The target is an ImmA/IrrE family metallo-endopeptidase from Enterococcus.

Target sequence: MDNIEDLLKENGIDVEITNIESEGFYLPKLRTIFINQNLDELEQKKVLLHESRHALSHNELISLYSKTVFHSKMEDEANRFMIEVLLQDYMNLFALSVDQINYMKFMDYYGIGYDCEEYIKKLLVNYVTSSMYLNVI

Starting nanobody, numbered sequentially: EVQLVESGGGLVQPGGSLRLSCVGSGRFFFLYLVGWYRQAPGQEPEFLARISFTGVAAYADSVKGRFTISRDLAKSTVYLQMDYLKPEDTAVYYCNAPRISTGENAWGQGTQVTVSS

Modelled complex:
């Protein structure tokens, strides 16, 4: 949470951990991410990363996407951002290179839902293929 | 496309300290998994340390306890603090910035570190 909170602050985005009905949300008019105070630390981190993608987007349409394909695309992008960051953290926590990652153990560690499984598998395959010439991670 | 510039290398006596800087430019540099490598003449490149977007770090066993990686997102800079330097630490030091989601893998030009009495 350390560096992401600094980035949000520099972009004028507030984070409020408080009693709310959902896990969290971004409210563009207040430029504030709200996180449910009853979530454990890992779940709060996941919510913060997910909502940070919405908050840092240049696209004002996020606040207006209630009935459109834009809603589905924006949620996918927020999930992909969260996964990209968590994957970096996972690799460092366990001293892993990308080719050593078991995607199922990664998903279990963070409690990531099955709807992200195909993206995670594709992401790991694409990275290994792209990095095989340099092998630096 | 990310471009990297290392600095902070130089000549230092055994037991001394140096702080290397890797300044990144380009869109979304803050999402890159940034690391440091070194290469001595006639040797293979050696991984030293890497740091995630959120500041979670990993270290090679050979430098753990002596080297510390950190980052300042506002300055688009990643630092390598090197303490208790030994002649064996003499090498060209490179920063590296891969991004898992795109497969991009950027390298700096390197900075020379020489540890000599």
């Amino acid at each position: 949470m350390d560096n992401i909170e600094d980035l949000l602050k520099e972009n004028g985005i507030d984070v409020e951990i408080t009693n709310i009905e959902s896990e969290g949300f971004y409210l563009p008019k207040l430029r504030t991410i709200f996180i449910n105070q009853n979530l454990d630390e890992l779940e709060q981190k996941k919510v913060l990363l997910h909502e940070s993608r919405h908050a840092l987007s240049h696209n004002e349409l996020i606040s207006l996407y209630s009935k459109t394909v834009f809603h589905s695309k924006m949620e996918d992008e927020a999930n992909r951002f969260m996964i990209e960051v968590l994957l970096q953290d996972y690799m460092n926590l366990f001293a892993l290179s990308v080719d050593q990652i078991n995607y199922m153990k990664f998903m279990d560690y963070y409690g990531i839902g099955y709807d992200c499984e195909e993206y995670i598998k594709k992401l790991l395959v694409n990275y290994v293929t792209s990095s095989m010439y340099l092998n630096v991670i | 496309e990310v471009q990297l510039v290392e600095s902070g290398g130089g000549l230092v006596q055994p037991g001394g300290s140096l702080r290397l800087s890797c300044v990144g430019s380009g869109r979304f540099f803050f999402l890159y998994l940034v690391g440091w490598y070194r290469q001595a003449p006639g040797q293979e490149p050696e991984f030293l340390a890497r740091i995630s977007f959120t500041g979670v770090a990993a270290y090679a066993d050979s430098v753990k306890g002596r080297f510390t990686i950190s980052r300042d997102l506002a300055k688009s800079t990643v630092y390598l603090q090197m303490d208790y330097l030994k002649p064996e630490d003499t090498a060209v030091y490179y920063c590296n910035a891969p991004r898992i989601s795109t497969g991009e893998n950027a390298w700096g030009q390197g900075t020379q570190v020489t540890v000599s009495s």

All structures and outcomes here are computed, so each verdict on binding is a prediction rather than a measurement.

## Step 1: positions 33 and 99

Problem: Binder Leu33 (CDR1) packs against target Gln88 and Met91, and binder Arg99 (CDR3) forms a salt bridge with target Glu84. How does Leu33Glu + Arg99His compare with the starting parent?

Solution: It ranks worse, with no reliable pose. Burying a charge and losing the salt bridge are both plausible causes.

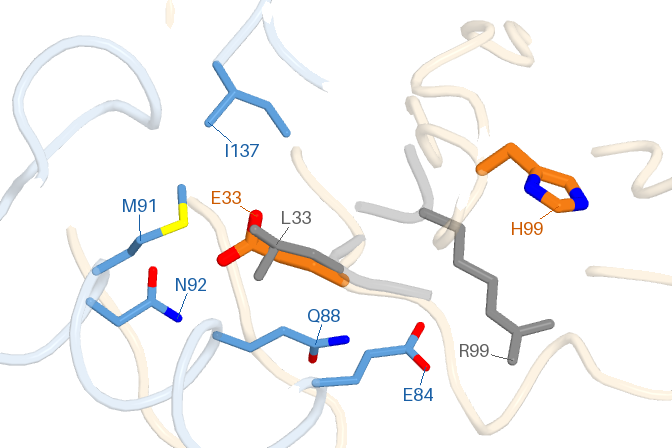
Leu33Glu + Arg99His overlaid on the parent's pose near target Glu84, Gln88 and Met91, with old side chains gray, new ones orange and target residues blue. Each close-up shows one of several predicted models, with close polar atoms joined by dashes; the text follows the consensus of the predictions, so the two can differ.

## Step 2: positions 50, 58 and 100

Problem: In CDR2, Arg50 hydrogen-bonds to target Asn92 and the backbones of Met91 and Leu96, while Ala58 touches Asn92. CDR3's Ile100 meets target Leu87, Leu123 and Tyr127. What does Arg50Glu + Ala58Tyr + Ile100Trp do?

Solution: The variant ranks worse and cannot be placed confidently. Glutamate cannot replace arginine's hydrogen-bond donors, and the rings may crowd the interface.

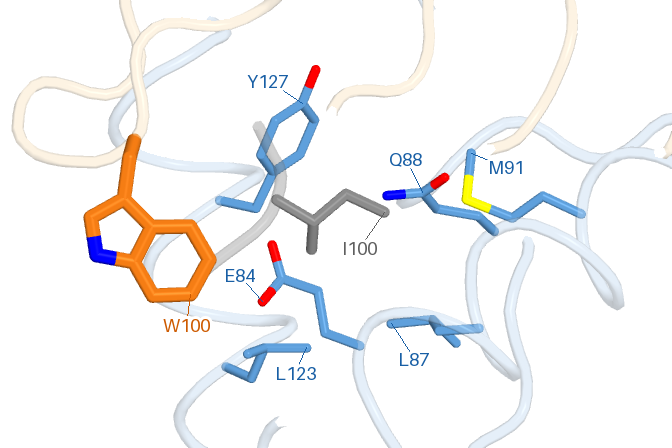
Ile100Trp overlaid on the parent's pose near target Leu87, Leu123 and Tyr127.

## Step 3: position 50

Problem: What happens with Arg50Asn alone, at the residue bonding to target Met91, Asn92 and Leu96?

Solution: It ranks worse, its pose uncertain. Asparagine can donate hydrogen bonds but is probably too short to reach all these partners.

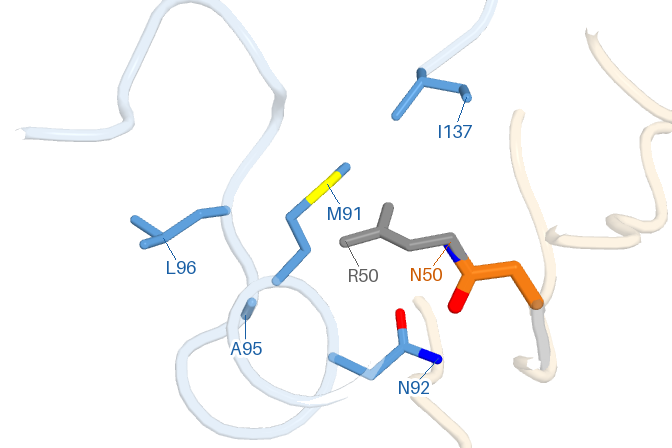
Arg50Asn overlaid on the parent's pose near target Met91, Asn92 and Leu96.

## Step 4: position 56

Problem: CDR2's Val56 rests on target Asp89, Asn92 and Leu93, with a backbone hydrogen bond to Asn92. How does Val56Tyr fare?

Solution: This mutation ranks worse, and no dependable pose emerges. Tyrosine may fit poorly where compact valine lies against the target helix.

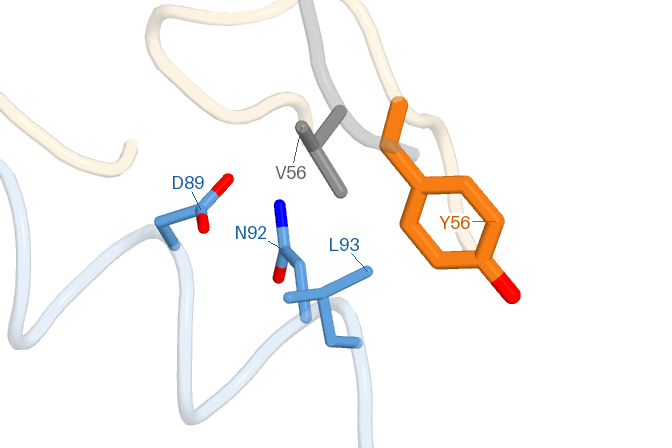
Val56Tyr beside target Asp89, Asn92 and Leu93.

## Step 5: positions 31, 56 and 58

Problem: CDR1's Leu31 contacts target Phe81 and bonds through its backbone to Gln88; binder Val56 and Ala58 both touch target Asn92. Where does Leu31Met + Val56Phe + Ala58Gly rank?

Solution: Worse, without a trustworthy pose. Another ring at 56 is suspect, though the three effects cannot be separated.

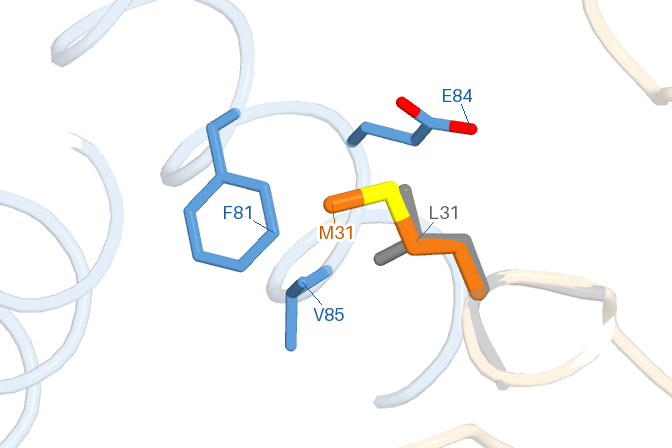
Leu31Met overlaid on the parent's pose near target Phe81, Glu84 and Val85.

## Step 6: positions 52 and 105

Problem: CDR2's Ser52 lies against target Gln88 and Asp89, hydrogen-bonding to the latter. CDR3's Asn105 touches target Leu134. What follows from Ser52Thr + Asn105Met?

Solution: The pair ranks worse, leaving the pose unresolved. Threonine's extra methyl might crowd a snug site, but methionine could equally be responsible.

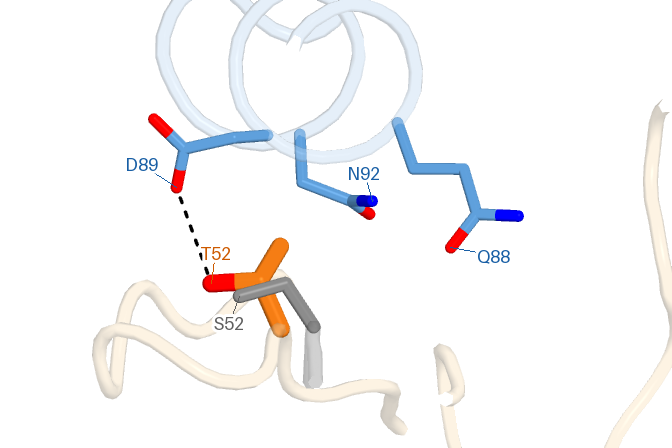
Ser52Thr beside target Gln88, Asp89 and Asn92.

## Step 7: positions 58 and 101

Problem: Binder Ala58 touches target Asn92, and CDR3's Ser101 hydrogen-bonds to target Glu84. How does Ala58Leu + Ser101Asp fare?

Solution: It ranks better and becomes the parent. Leu58 reaches target Ala95 as well as Asn92, while Asp101 puts a negative charge beside target Glu84. A few contacts elsewhere lapse, including Arg50's bond to target Met91. Leucine's added packing is the likelier benefit, though it is not isolated.

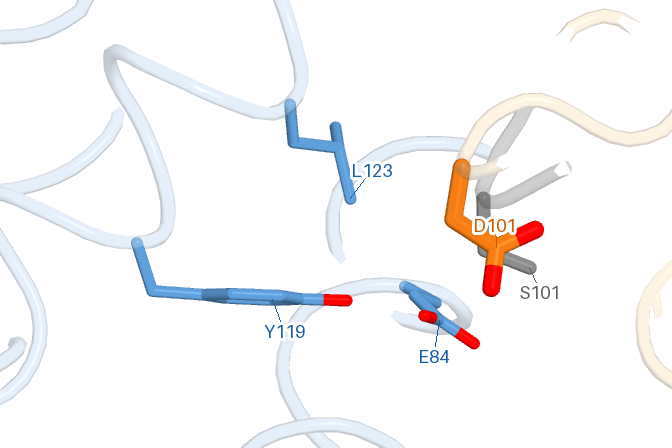
Ser101Asp beside target Glu84, Tyr119 and Leu123.

## Step 8: position 98

Problem: In this parent, CDR3's Pro98 only grazes target Tyr127. What does Pro98Phe do?

Solution: The mutant ranks better and is carried forward. Phe98 packs against target Val98 and Tyr127, and Arg50 regains its bond to target Met91. Covering this hydrophobic patch apparently outweighs lost contacts, including those with target Leu134.

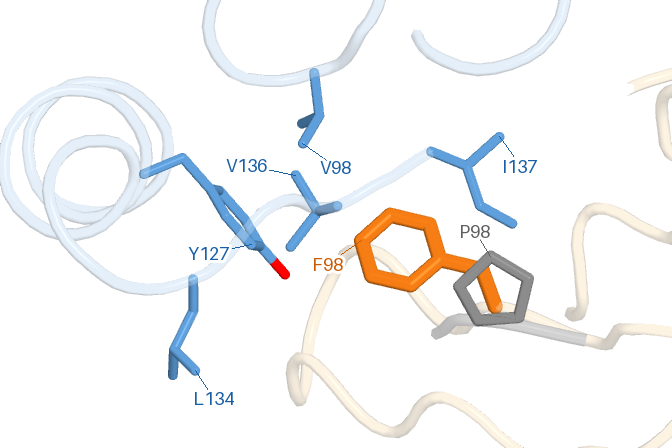
Pro98Phe beside target Val98, Tyr127 and Leu134.

## Step 9: positions 51 and 54

Problem: In CDR2, Ile51 brushes target Asn92, and Thr54 packs against and hydrogen-bonds to target Asp89. How does Ile51Leu + Thr54Lys compare?

Solution: It ranks far worse, with no credible pose. Although lysine complements aspartate's charge, it may be too long to reproduce threonine's bond; Leu51 might also disturb the loop.

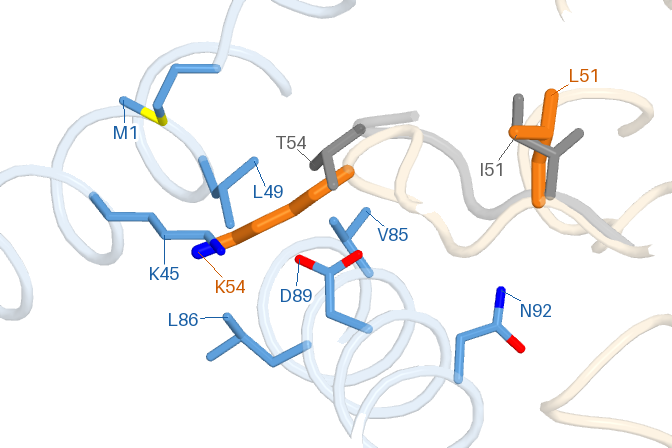
Ile51Leu + Thr54Lys overlaid on the parent's pose near target Val85, Asp89 and Asn92.

## Step 10: positions 28, 57 and 101

Problem: Phe28 (CDR1) and Ala57 (CDR2) skim target Arg53 and Asn92, respectively. Binder Asp101 hydrogen-bonds to target Tyr119 and, through its backbone, to the like-charged Glu84. What comes of Phe28Asn + Ala57Thr + Asp101Ser?

Solution: The trio ranks better, giving a new parent. Ser101 keeps the backbone bond and adds another hydrogen bond to target Glu84; Asn28 and Thr57 make little or no contact. Relieving repulsion is a plausible explanation, though the credit cannot be divided.

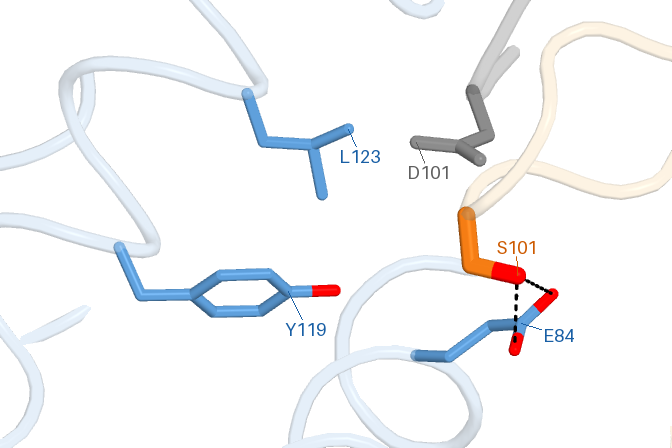
Asp101Ser beside target Glu84, Tyr119 and Leu123.

## Step 11: position 102

Problem: CDR3's Thr102 scarcely meets target Tyr127. What is the effect of Thr102Leu?

Solution: It ranks worse. Leucine finds no stable partner, and the backbone bonds from binder Ile100 to target Tyr127 and binder Ser101 to target Glu84 disappear. Threonine may help shape the loop.

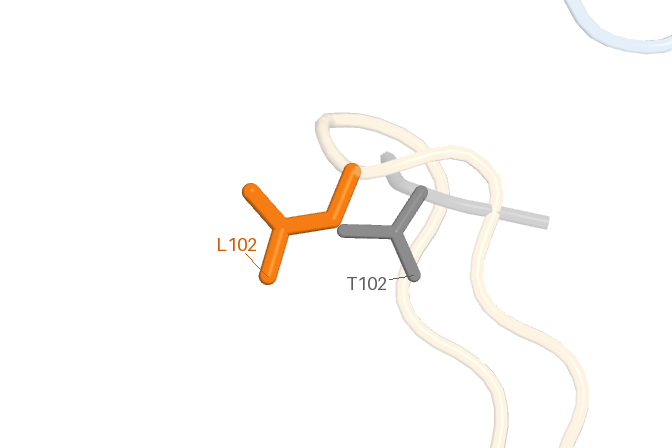
Thr102Leu, with no target residue near enough to draw.

## Step 12: positions 30 and 54

Problem: CDR1's Phe30 now packs against target Phe81, while binder Thr54 bonds to target Asp89. How does Phe30Leu + Thr54Val fare?

Solution: This pair ranks worse. Leu30 merely grazes target Arg53, and Val54, lacking a hydroxyl, leaves target Asp89 for Leu61. Losing either the aromatic contact or the hydrogen bond could explain it.

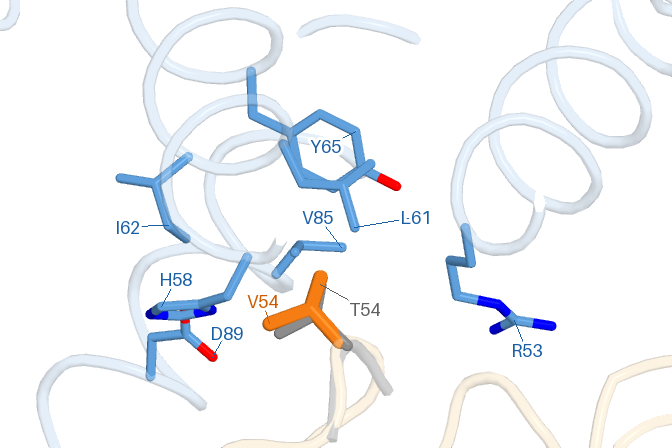
Thr54Val, with the old binder overlaid on the new pose, near target Leu61, Val85 and Asp89.

## Step 13: positions 30, 31 and 100

Problem: Binder Phe30 and Leu31 share target Phe81. Binder Ile100 contacts target Leu87, Gln88 and Leu123 and bonds to Tyr127. What does Phe30Ser + Leu31Trp + Ile100Phe do?

Solution: The combination ranks worse. Trp31 adds target Arg53 and Phe100 adds target Met91 and Val98, but Ser30 loses contact. Backbone hydrogen bonds involving target Met91, Glu84 and Tyr127 vanish, suggesting that the added bulk displaces the loops.

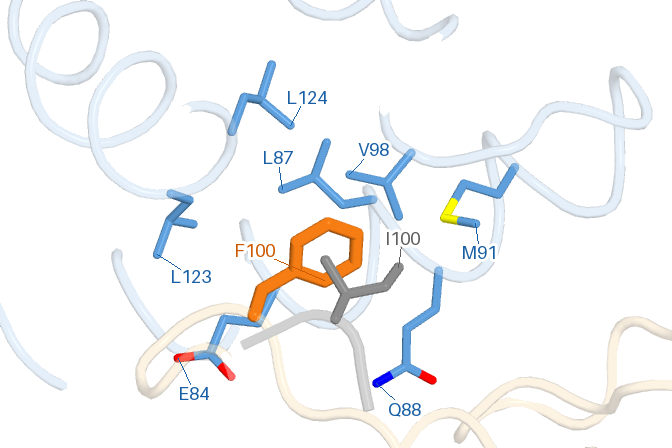
Ile100Phe among target Leu87, Met91, Val98 and Leu123.

## Step 14: positions 33, 53 and 54

Problem: Binder Leu33 contacts target Gln88 and Met91, CDR2's Phe53 covers target Phe81 and Val85, and binder Thr54 bonds to target Asp89. Where does Leu33Val + Phe53Leu + Thr54Asn rank?

Solution: Far worse. Leu53 and Asn54 keep their predecessors' partners, but the shorter Val33 misses target Met91. Binder Arg50 and Ile100 also lose bonds to target Met91 and Tyr127. The contacts do not fully explain so large a drop.

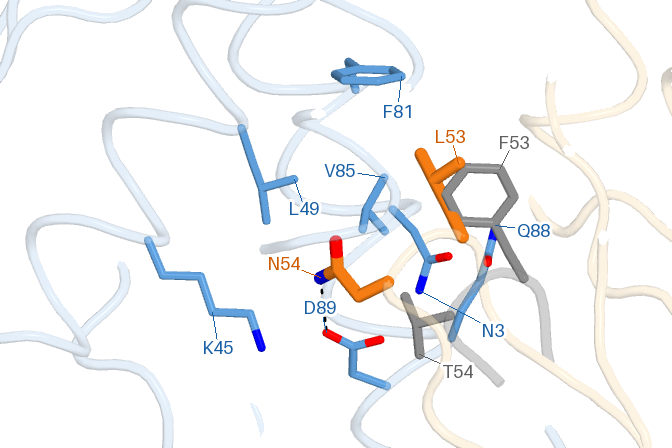
Phe53Leu + Thr54Asn beside target Phe81, Val85 and Asp89.

## Step 15: position 58

Problem: Binder Leu58 rests against target Asn92 and Ala95. How does Leu58Asn compare?

Solution: It ranks worse, although Asn58 keeps both partners and contacts appear elsewhere. Contacts alone do not account for this; a nonpolar side chain may suit target Ala95 better.

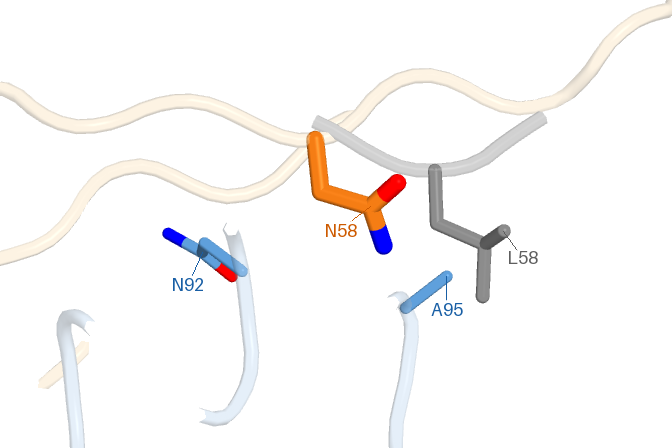
Leu58Asn beside target Asn92 and Ala95.

## Step 16: positions 33, 50 and 58

Problem: Binder Leu33, Arg50 and Leu58 together engage target Gln88, Met91, Asn92, Ala95 and Leu96. What follows from Leu33Gln + Arg50Leu + Leu58Gln?

Solution: The design ranks far worse and has no convincing pose. Two packing residues turn polar while arginine's donors are removed, probably mismatching this surface.

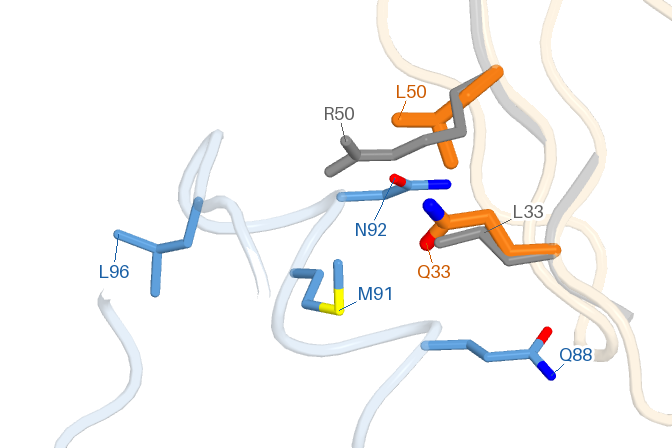
Leu33Gln + Arg50Leu overlaid on the parent's pose near target Gln88, Met91, Asn92 and Leu96.

## Step 17: positions 27 and 56

Problem: CDR1's Arg27 has no lasting contact, while binder Val56 packs against target Asp89, Asn92 and Leu93. How does Arg27Trp + Val56Tyr fare in this parent?

Solution: It ranks worse. Trp27 only brushes target Arg53. Tyr56 keeps the backbone bond but loses packing against target Asn92 and Leu93, consistent with the poor fit inferred in step 4.

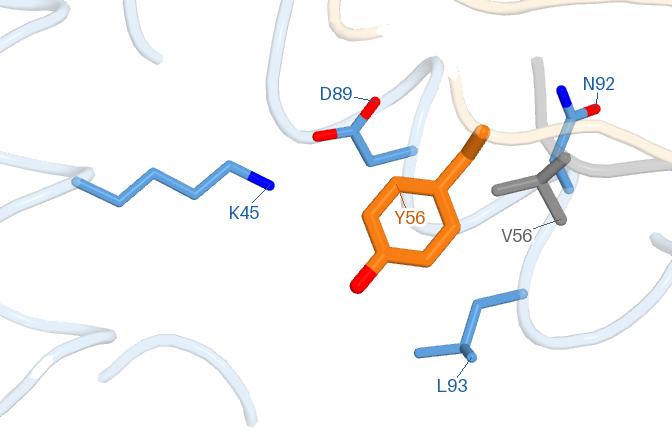
Val56Tyr beside target Asp89, Asn92 and Leu93.

## What the target wants

The best design comes from step 10 and carries Phe28Asn + Ala57Thr + Ala58Leu + Pro98Phe. It ranks far better than the start, with a moderately confident predicted interface.

Final sequence: EVQLVESGGGLVQPGGSLRLSCVGSGRNFFLYLVGWYRQAPGQEPEFLARISFTGVTLYADSVKGRFTISRDLAKSTVYLQMDYLKPEDTAVYYCNAFRISTGENAWGQGTQVTVSS

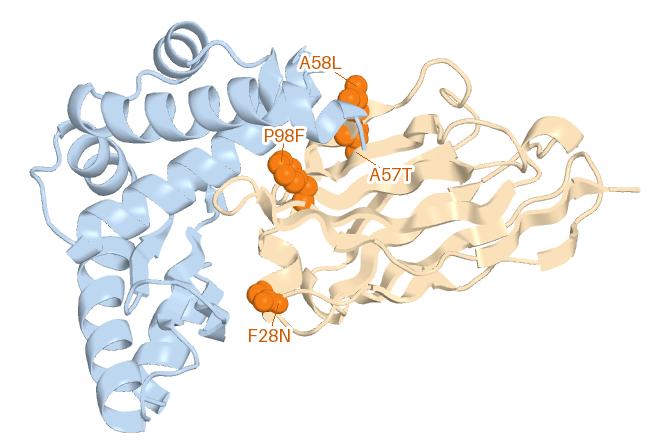
The final complex, target pale blue and binder pale orange, with side chains that differ from the start as orange spheres.

The predictions favor a binder that follows the target's helical surface from Phe81 to Leu93 and reaches Val98, Leu123 and Tyr127. Single mutations give the clearest preferences in the binder: long, hydrogen-bonding Arg50, compact Val56, nonpolar Leu58, aromatic Phe98, and Thr102, which may support CDR3.

Combined mutations suggest keeping hydrophobic Phe30, Leu31 and Phe53 around target Phe81, Leu33 against target Met91, and Ile100 against target Leu87 and Leu123. The binder's small hydroxyl residues Ser52 and Thr54 suit target Asp89, while Arg99 and Ser101 suit target Glu84.

The predictions argue against replacing binder Arg50, putting rings at 56, or making 33 or 58 polar. More tentatively, they disfavor a negative charge beside target Glu84 and bulk that costs backbone hydrogen bonds.